Biochemist: A tyrosine on one of the target's helices marks this site, with a phenylalanine and a lysine close by. The target is a winged helix-turn-helix domain-containing protein from an Actinomycetes bacterium, possibly just one domain of it, and the binder is an antibody Fv.

Target: MDGQSAELTPTEFKLLYTLAQQPGRVATRDELLQKIWGRRETHRDRTVDVFVGRLRDKIDRRASKHTFVQTRYGVGYKLEAVPK

Starting Fv: VH: QVQLPESGPRLVKPSETLSLTCSVSGESINSRGARYTWIRQHPGKGLEWIGNIYDTGSTNYSPSLKTRLTISIDTSKNQFYLRLNSATAADTAVYYCARLQLTDKEEEDTVTVKIVWGQGTTVTVSS VL: DIVMTQSPLSLPVTPGEPASISCRSSQSSPLSLLPSLVDWYLQKPGQSPQLLIYLASNRASGVPDRFSGSGSGTYFTLKISRVEAEDVGVYYCMQHFQLQRTFGQGTKVEIK

Structural biologist: The structures and binding effects are all computed, not measured, and may be mistaken. Numbering is sequential along each chain. Binder residues carry VH or VL, and the others belong to the target. Each step is compared with the parent sequence, the best design so far.

Biochemist: What does VL S36Q + VL L55V do?

Structural biologist: Computed binding hardly changes, so the parent stays. Neither serine nor glutamine at VL 36 holds a steady contact. In CDR-L2, VL Leu55 lies against Phe13 and Tyr17, while the shorter valine reaches only Tyr17. VL Leu34 picks up Leu16, which may compensate.

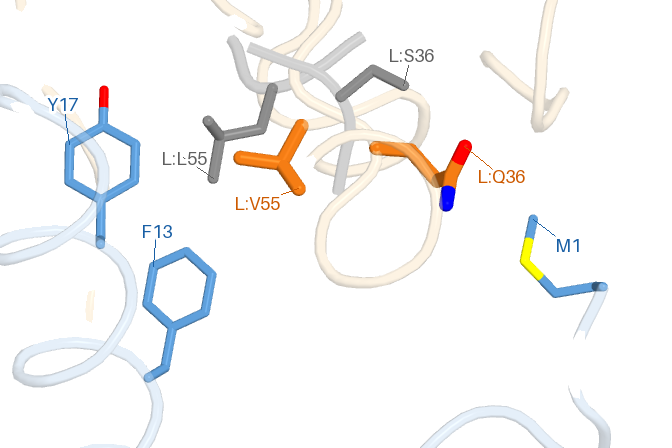
VL L55V and VL S36Q near Met1, Phe13 and Tyr17, with old side chains gray, new ones orange and target residues blue. These views use one predicted model apiece and draw its polar contacts as dashes; the description keeps to bonds found in a majority of the models.

Biochemist: And VH V111F + VL L37M?

Structural biologist: Predicted affinity decreases sharply, and the pair is dropped. VH Val111 in CDR-H3 nestles among Pro10, Phe13 and Lys14, and VL Leu37 meets Pro23. The mutant cannot be placed reliably. A phenyl ring may crowd the valine's niche, but either mutation could be responsible.

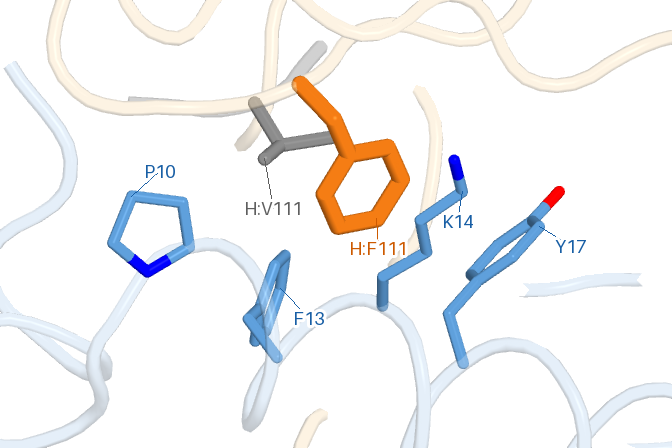
VH V111F with the target's Pro10, Phe13, Lys14 and Tyr17.

Biochemist: How does VH G33R + VL L33M fare?

Structural biologist: It is expected to hurt badly and is not kept. VH Gly33 in CDR-H1 grazes Lys35, and VL Leu33 in CDR-L1 rests against Ala63 and Phe68. The new pose is uncertain. Arginine would bring bulk and positive charge near a lysine, though its effect cannot be separated from the methionine's.

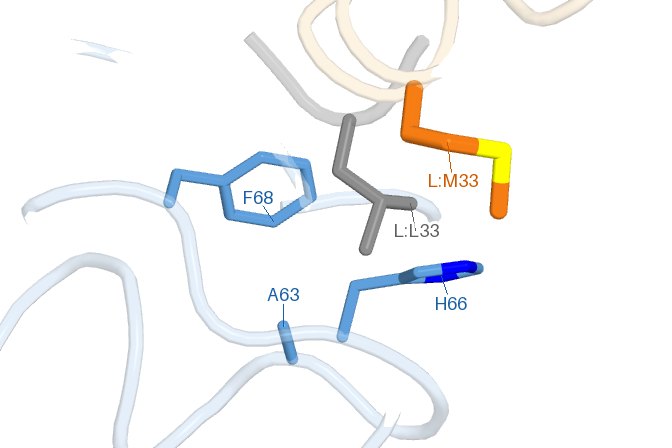
VL L33M beside the target's Ala63, His66 and Phe68.

Biochemist: What about VL L99I, in CDR-L3?

Structural biologist: Predicted affinity is about level, leaving the parent in place. The leucine lies along Gln22 and Arg25 in a target loop. Isoleucine, the same size but branched differently, keeps only Gln22, so touching Arg25 from here seems dispensable.

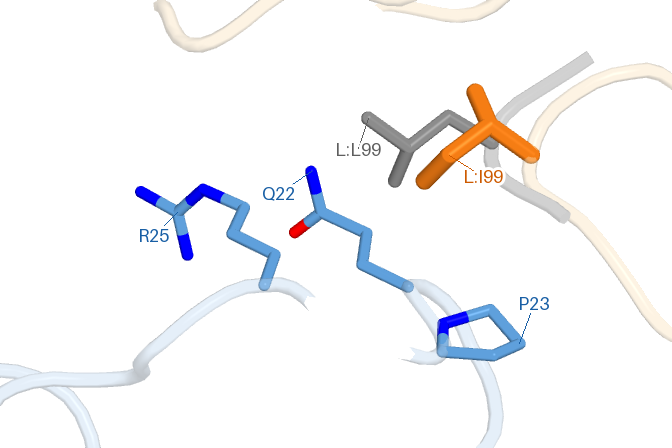
VL L99I with the target's Gln22, Pro23 and Arg25.

Biochemist: Next is VH D104T.

Structural biologist: Computed binding goes down, so the aspartate stays. From CDR-H3 it forms a salt bridge with Lys14, which neutral threonine cannot do. Losing that charge pair is the likely cause, although the mutant's position is too doubtful to show what replaces it.

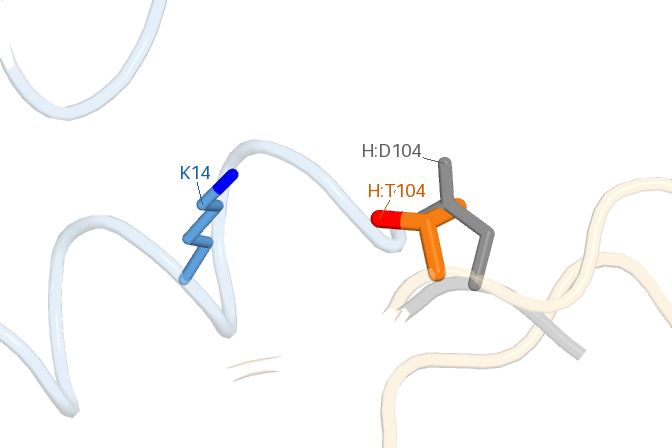
VH D104T beside the target's Lys14.

Biochemist: Back in CDR-L3, what does VL L99V do?

Structural biologist: It is expected to reduce affinity, and leucine remains. No dependable pose emerges to compare with the leucine's contacts at Gln22 and Arg25. Isoleucine also branches next to the backbone and is tolerated, so I suspect valine is simply too short.

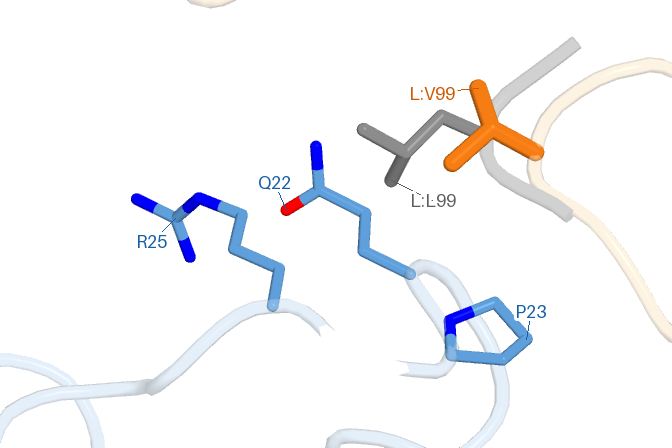
VL L99V with the target's Gln22, Pro23 and Arg25.

Biochemist: And VH R32K + VL H96N?

Structural biologist: Predicted affinity decreases, and both are discarded. VH Arg32 in CDR-H1 runs along Gln34 through Gly38 and hydrogen-bonds to the Ile36 backbone, despite the like charge of nearby Lys14. VL His96 bonds to the Ala20 backbone. The replacements might disturb either bond, but the unsettled pose cannot tell us which.

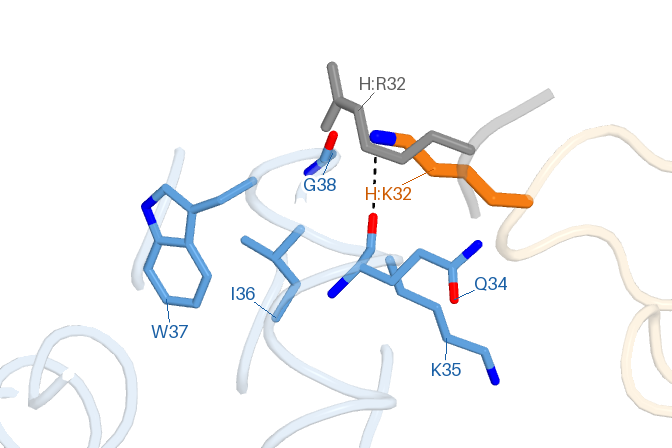
VH R32K along the target's Gln34, Lys35, Ile36, Trp37 and Gly38.

Biochemist: What happens with VL P30N, in CDR-L1?

Structural biologist: Computed binding stays much the same, as does the parent. Proline only brushes Phe68 and Ala81, and asparagine only brushes Lys65, which suggests a peripheral position. Neighboring VL Leu31 loses Leu79 at no evident net cost.

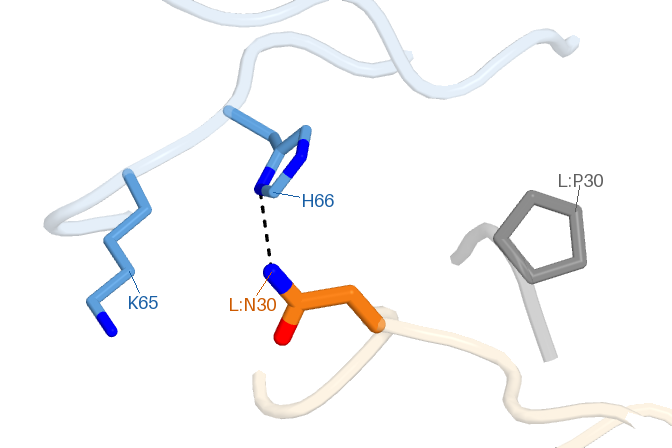
VL P30N near the target's Lys65 and His66, with the old binder overlaid on the new pose.

Biochemist: And next door, VL L31I?

Structural biologist: That is expected to hurt, so it is not carried forward. The leucine sits against Phe68 and the strand residue Leu79. Isoleucine is just as hydrophobic, so its shape may suit this patch or the loop less well. Without a trustworthy mutant pose, that remains an inference.

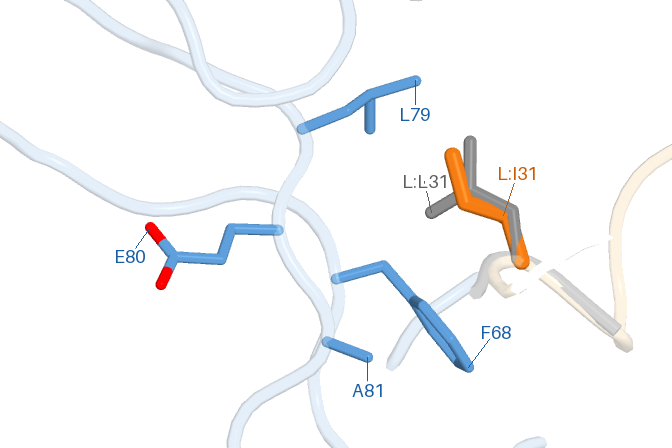
VL L31I with the target's Phe68, Leu79, Glu80 and Ala81.

Biochemist: What does VL N58L do in CDR-L2?

Structural biologist: Predicted affinity increases, and this becomes the parent sequence. Asparagine has no lasting contact, whereas leucine settles against Phe13. A nonpolar side chain probably helps by shielding more of that aromatic ring from water.

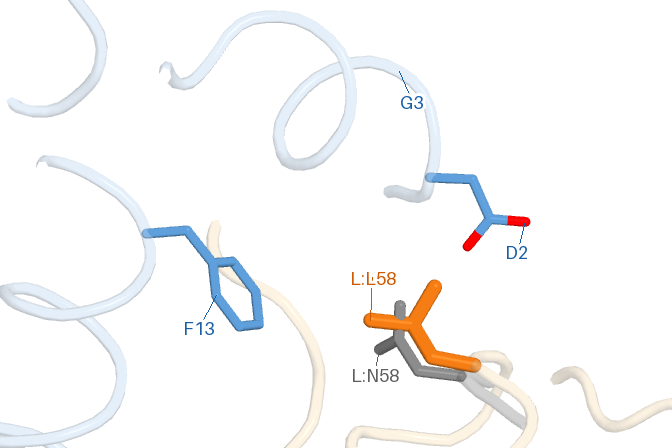
VL N58L near the target's Asp2, Gly3 and Phe13.

Biochemist: Then VL F97Y, in CDR-L3?

Structural biologist: Computed binding goes down, and phenylalanine is retained. Both rings merely skim Pro23, so the target contacts do not explain the loss.

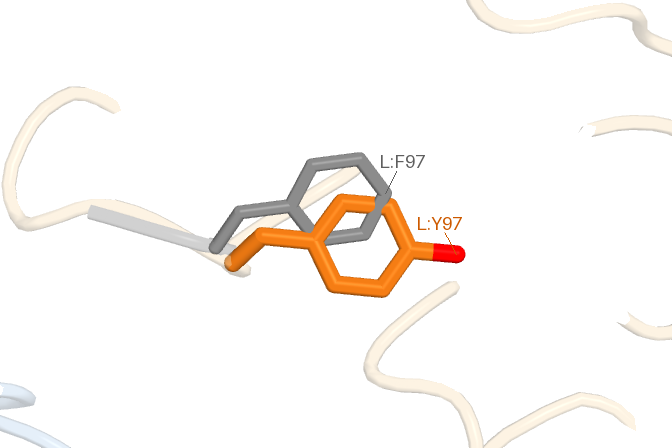
VL F97Y, with no target residue close enough to be drawn.

Biochemist: How about VH Y54F + VH N60D, both in CDR-H2?

Structural biologist: The pair is expected to enhance affinity and joins the parent. VH Tyr54 leans on Gln22, and phenylalanine adds Gln21. VH Asn60 only grazes Gln22, but aspartate hydrogen-bonds to it and forms a salt bridge with Arg25. The VH Thr59 backbone also gains a hydrogen bond to Arg25. The new charge pair is a plausible reason, but neither mutation is tested alone.

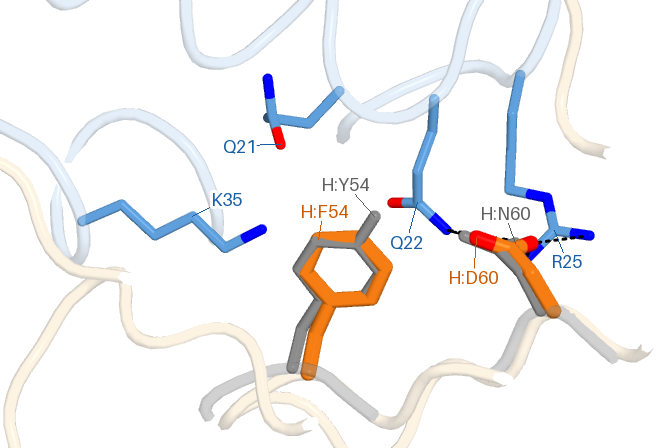
VH Y54F and VH N60D with the target's Gln21, Gln22, Arg25 and Lys35.

Biochemist: What comes of VL L33P?

Structural biologist: Computed binding goes up, so proline is carried forward. It keeps the leucine's contact with Phe68 and gives up Ala63, while VL Leu31 loses Phe68. Across the interface, VH Arg32 settles against Ile36 and Trp37, and VH Phe54 reaches Lys35. Proline restricts the backbone, so it may hold CDR-L1 in a shape that seats the whole Fv better.

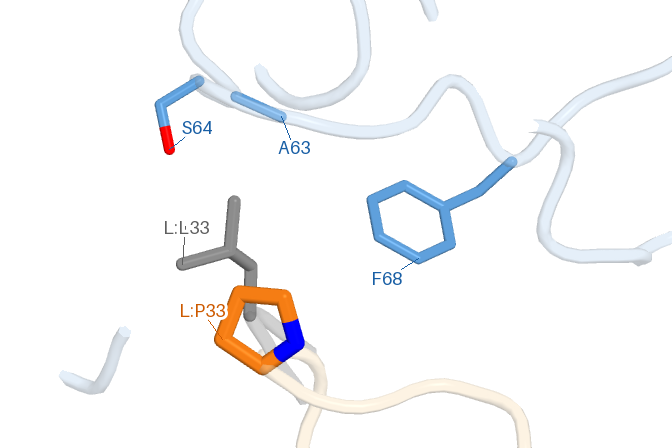
VL L33P near the target's Ala63, Ser64 and Phe68.

Biochemist: And VH R32N?

Structural biologist: Predicted affinity is essentially unchanged, so the parent keeps arginine. That side chain covers Lys35 through Gly38 and bonds to the backbones of Ile36 and Trp37, while asparagine scarcely reaches Lys35. Those contacts evidently add little on balance, perhaps because burying a charge in this lysine-rich area carries its own cost.

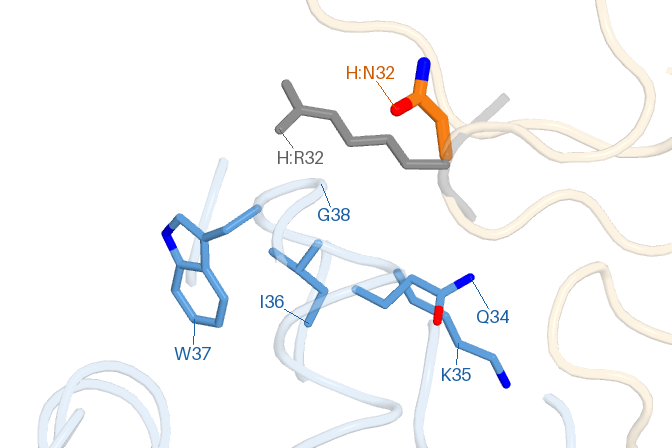
VH R32N beside the target's Gln34, Lys35, Ile36, Trp37 and Gly38.

Biochemist: What does VL P33W do?

Structural biologist: It is expected to reduce affinity, and proline stays. Tryptophan still meets Phe68, and VL Leu31 regains that ring, but VL Leu34 loses it. Leucine, proline and tryptophan at VL 33 all touch Phe68, so proline's advantage may lie in loop shape.

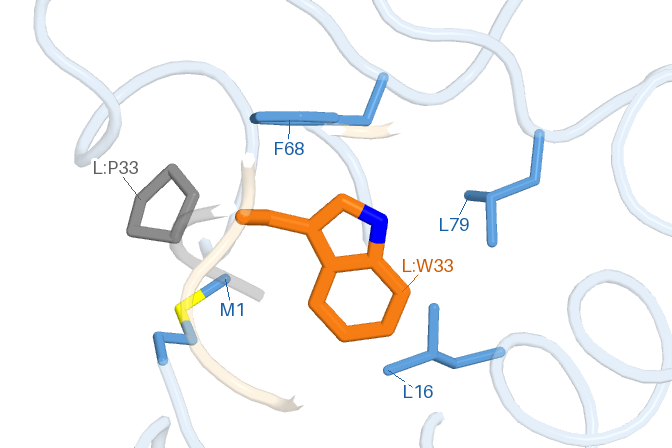
VL P33W with the target's Met1, Leu16, Phe68 and Leu79.

Biochemist: Now VH S58H + VL L34P?

Structural biologist: Computed binding goes down steeply, and neither is kept. VH Ser58 in CDR-H2 hydrogen-bonds to Gln22 and Arg25, which the bulkier histidine only skims. VL Leu34 lies against Ile59 and Phe68, whereas proline there holds no steady contact. VH Thr59 also loses its bond to Arg25, and VL Pro33 leaves Phe68. Both a polar and a hydrophobic patch suffer, so I cannot divide the blame.

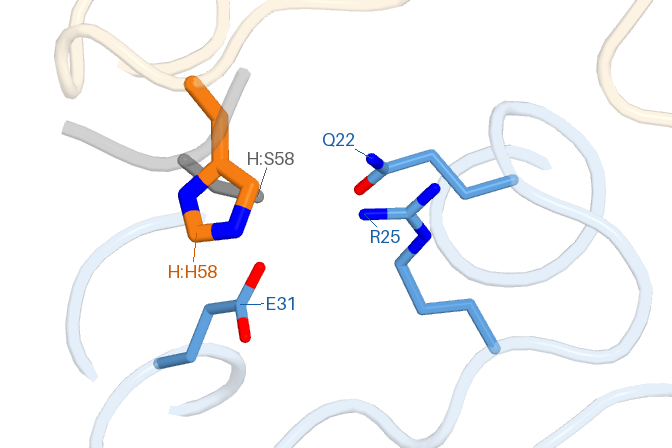
VH S58H with the target's Gln22, Arg25 and Glu31.

Biochemist: What about the framework mutation VL Y54R?

Structural biologist: Predicted affinity decreases greatly, so tyrosine remains. In the current parent, its ring rests against Tyr17. Arginine instead hydrogen-bonds to the Gln21 backbone, and the pose shifts: VH Phe54 loses Gln21, VH Thr56 loses Lys35, and VH Ser58 loses its bond to Gln22. The aromatic contact seems to help position the Fv in a way the new bond cannot.

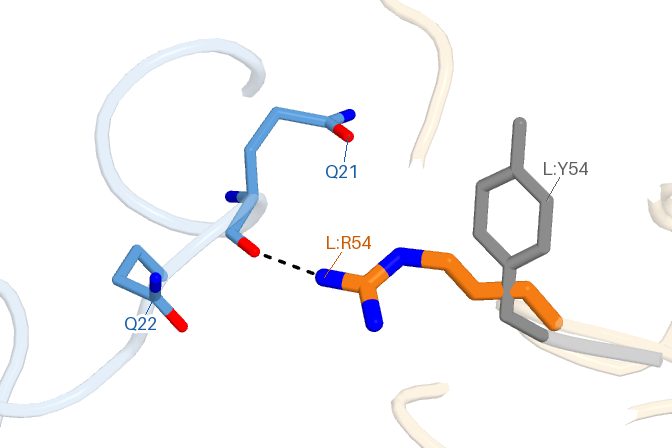
VL Y54R near the target's Gln21 and Gln22, with the old binder overlaid on the new pose.

Biochemist: And VL P35L, in CDR-L1?

Structural biologist: It is expected to help and enters the parent sequence. Proline has no stable contact here, while leucine reaches Met1 and the helix residue Leu16. VL Leu37 loses its contact with Ala20, but the added hydrophobic burial appears to outweigh that.

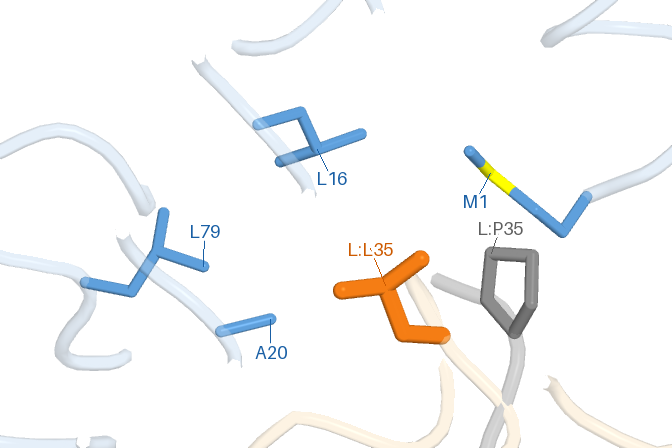
VL P35L with the target's Met1, Leu16, Ala20 and Leu79.

Biochemist: Which design comes out best overall?

Structural biologist: The one carrying VH Y54F + VH N60D + VL L33P + VL P35L + VL N58L. Its predicted affinity is far above the starting Fv's, and its interface is modelled with confidence.

Final Fv: VH: QVQLPESGPRLVKPSETLSLTCSVSGESINSRGARYTWIRQHPGKGLEWIGNIFDTGSTDYSPSLKTRLTISIDTSKNQFYLRLNSATAADTAVYYCARLQLTDKEEEDTVTVKIVWGQGTTVTVSS VL: DIVMTQSPLSLPVTPGEPASISCRSSQSSPLSPLLSLVDWYLQKPGQSPQLLIYLASLRASGVPDRFSGSGSGTYFTLKISRVEAEDVGVYYCMQHFQLQRTFGQGTKVEIK

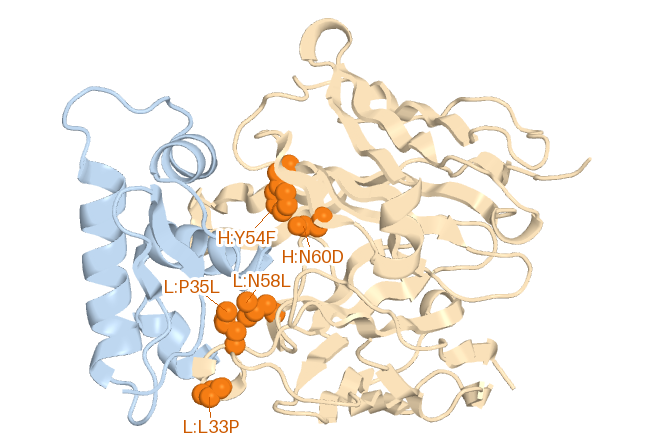
The final complex, with the target pale blue, the binder pale orange and side chains that differ from the start as orange spheres.

Biochemist: So what does this target want from a binder?

Structural biologist: The predictions favor nonpolar cover for the helix bearing Phe13, Leu16 and Tyr17: leucines at VL 58 and VL 35, and the ring of VL Tyr54. VH Val111, VH Leu102 and VL Leu55 also line that helix, though their individual worth is not isolated. Around Ile59, Phe68 and Leu79, they favor a CDR-L1 with proline at VL 33 between leucines at VL 31 and VL 34.

For the target's positive charges, they favor acidic partners, with VH Asp104 at Lys14 and VH Asp60 at Arg25, the latter supported only together with VH Phe54. Small, polar VH Ser58 adds hydrogen bonds to Gln22 and Arg25, and VL 99 takes a leucine-sized side chain beside Gln22. VH 32 and VL 30 each tolerate asparagine.

They argue against threonine at VH 104, arginine at VL 54, valine at VL 99, isoleucine at VL 31, tryptophan at VL 33 and tyrosine at VL 97. Extra bulk at VH 33, VH 58 or VH 111 and proline at VL 34 also look risky, although those appear only in paired mutations.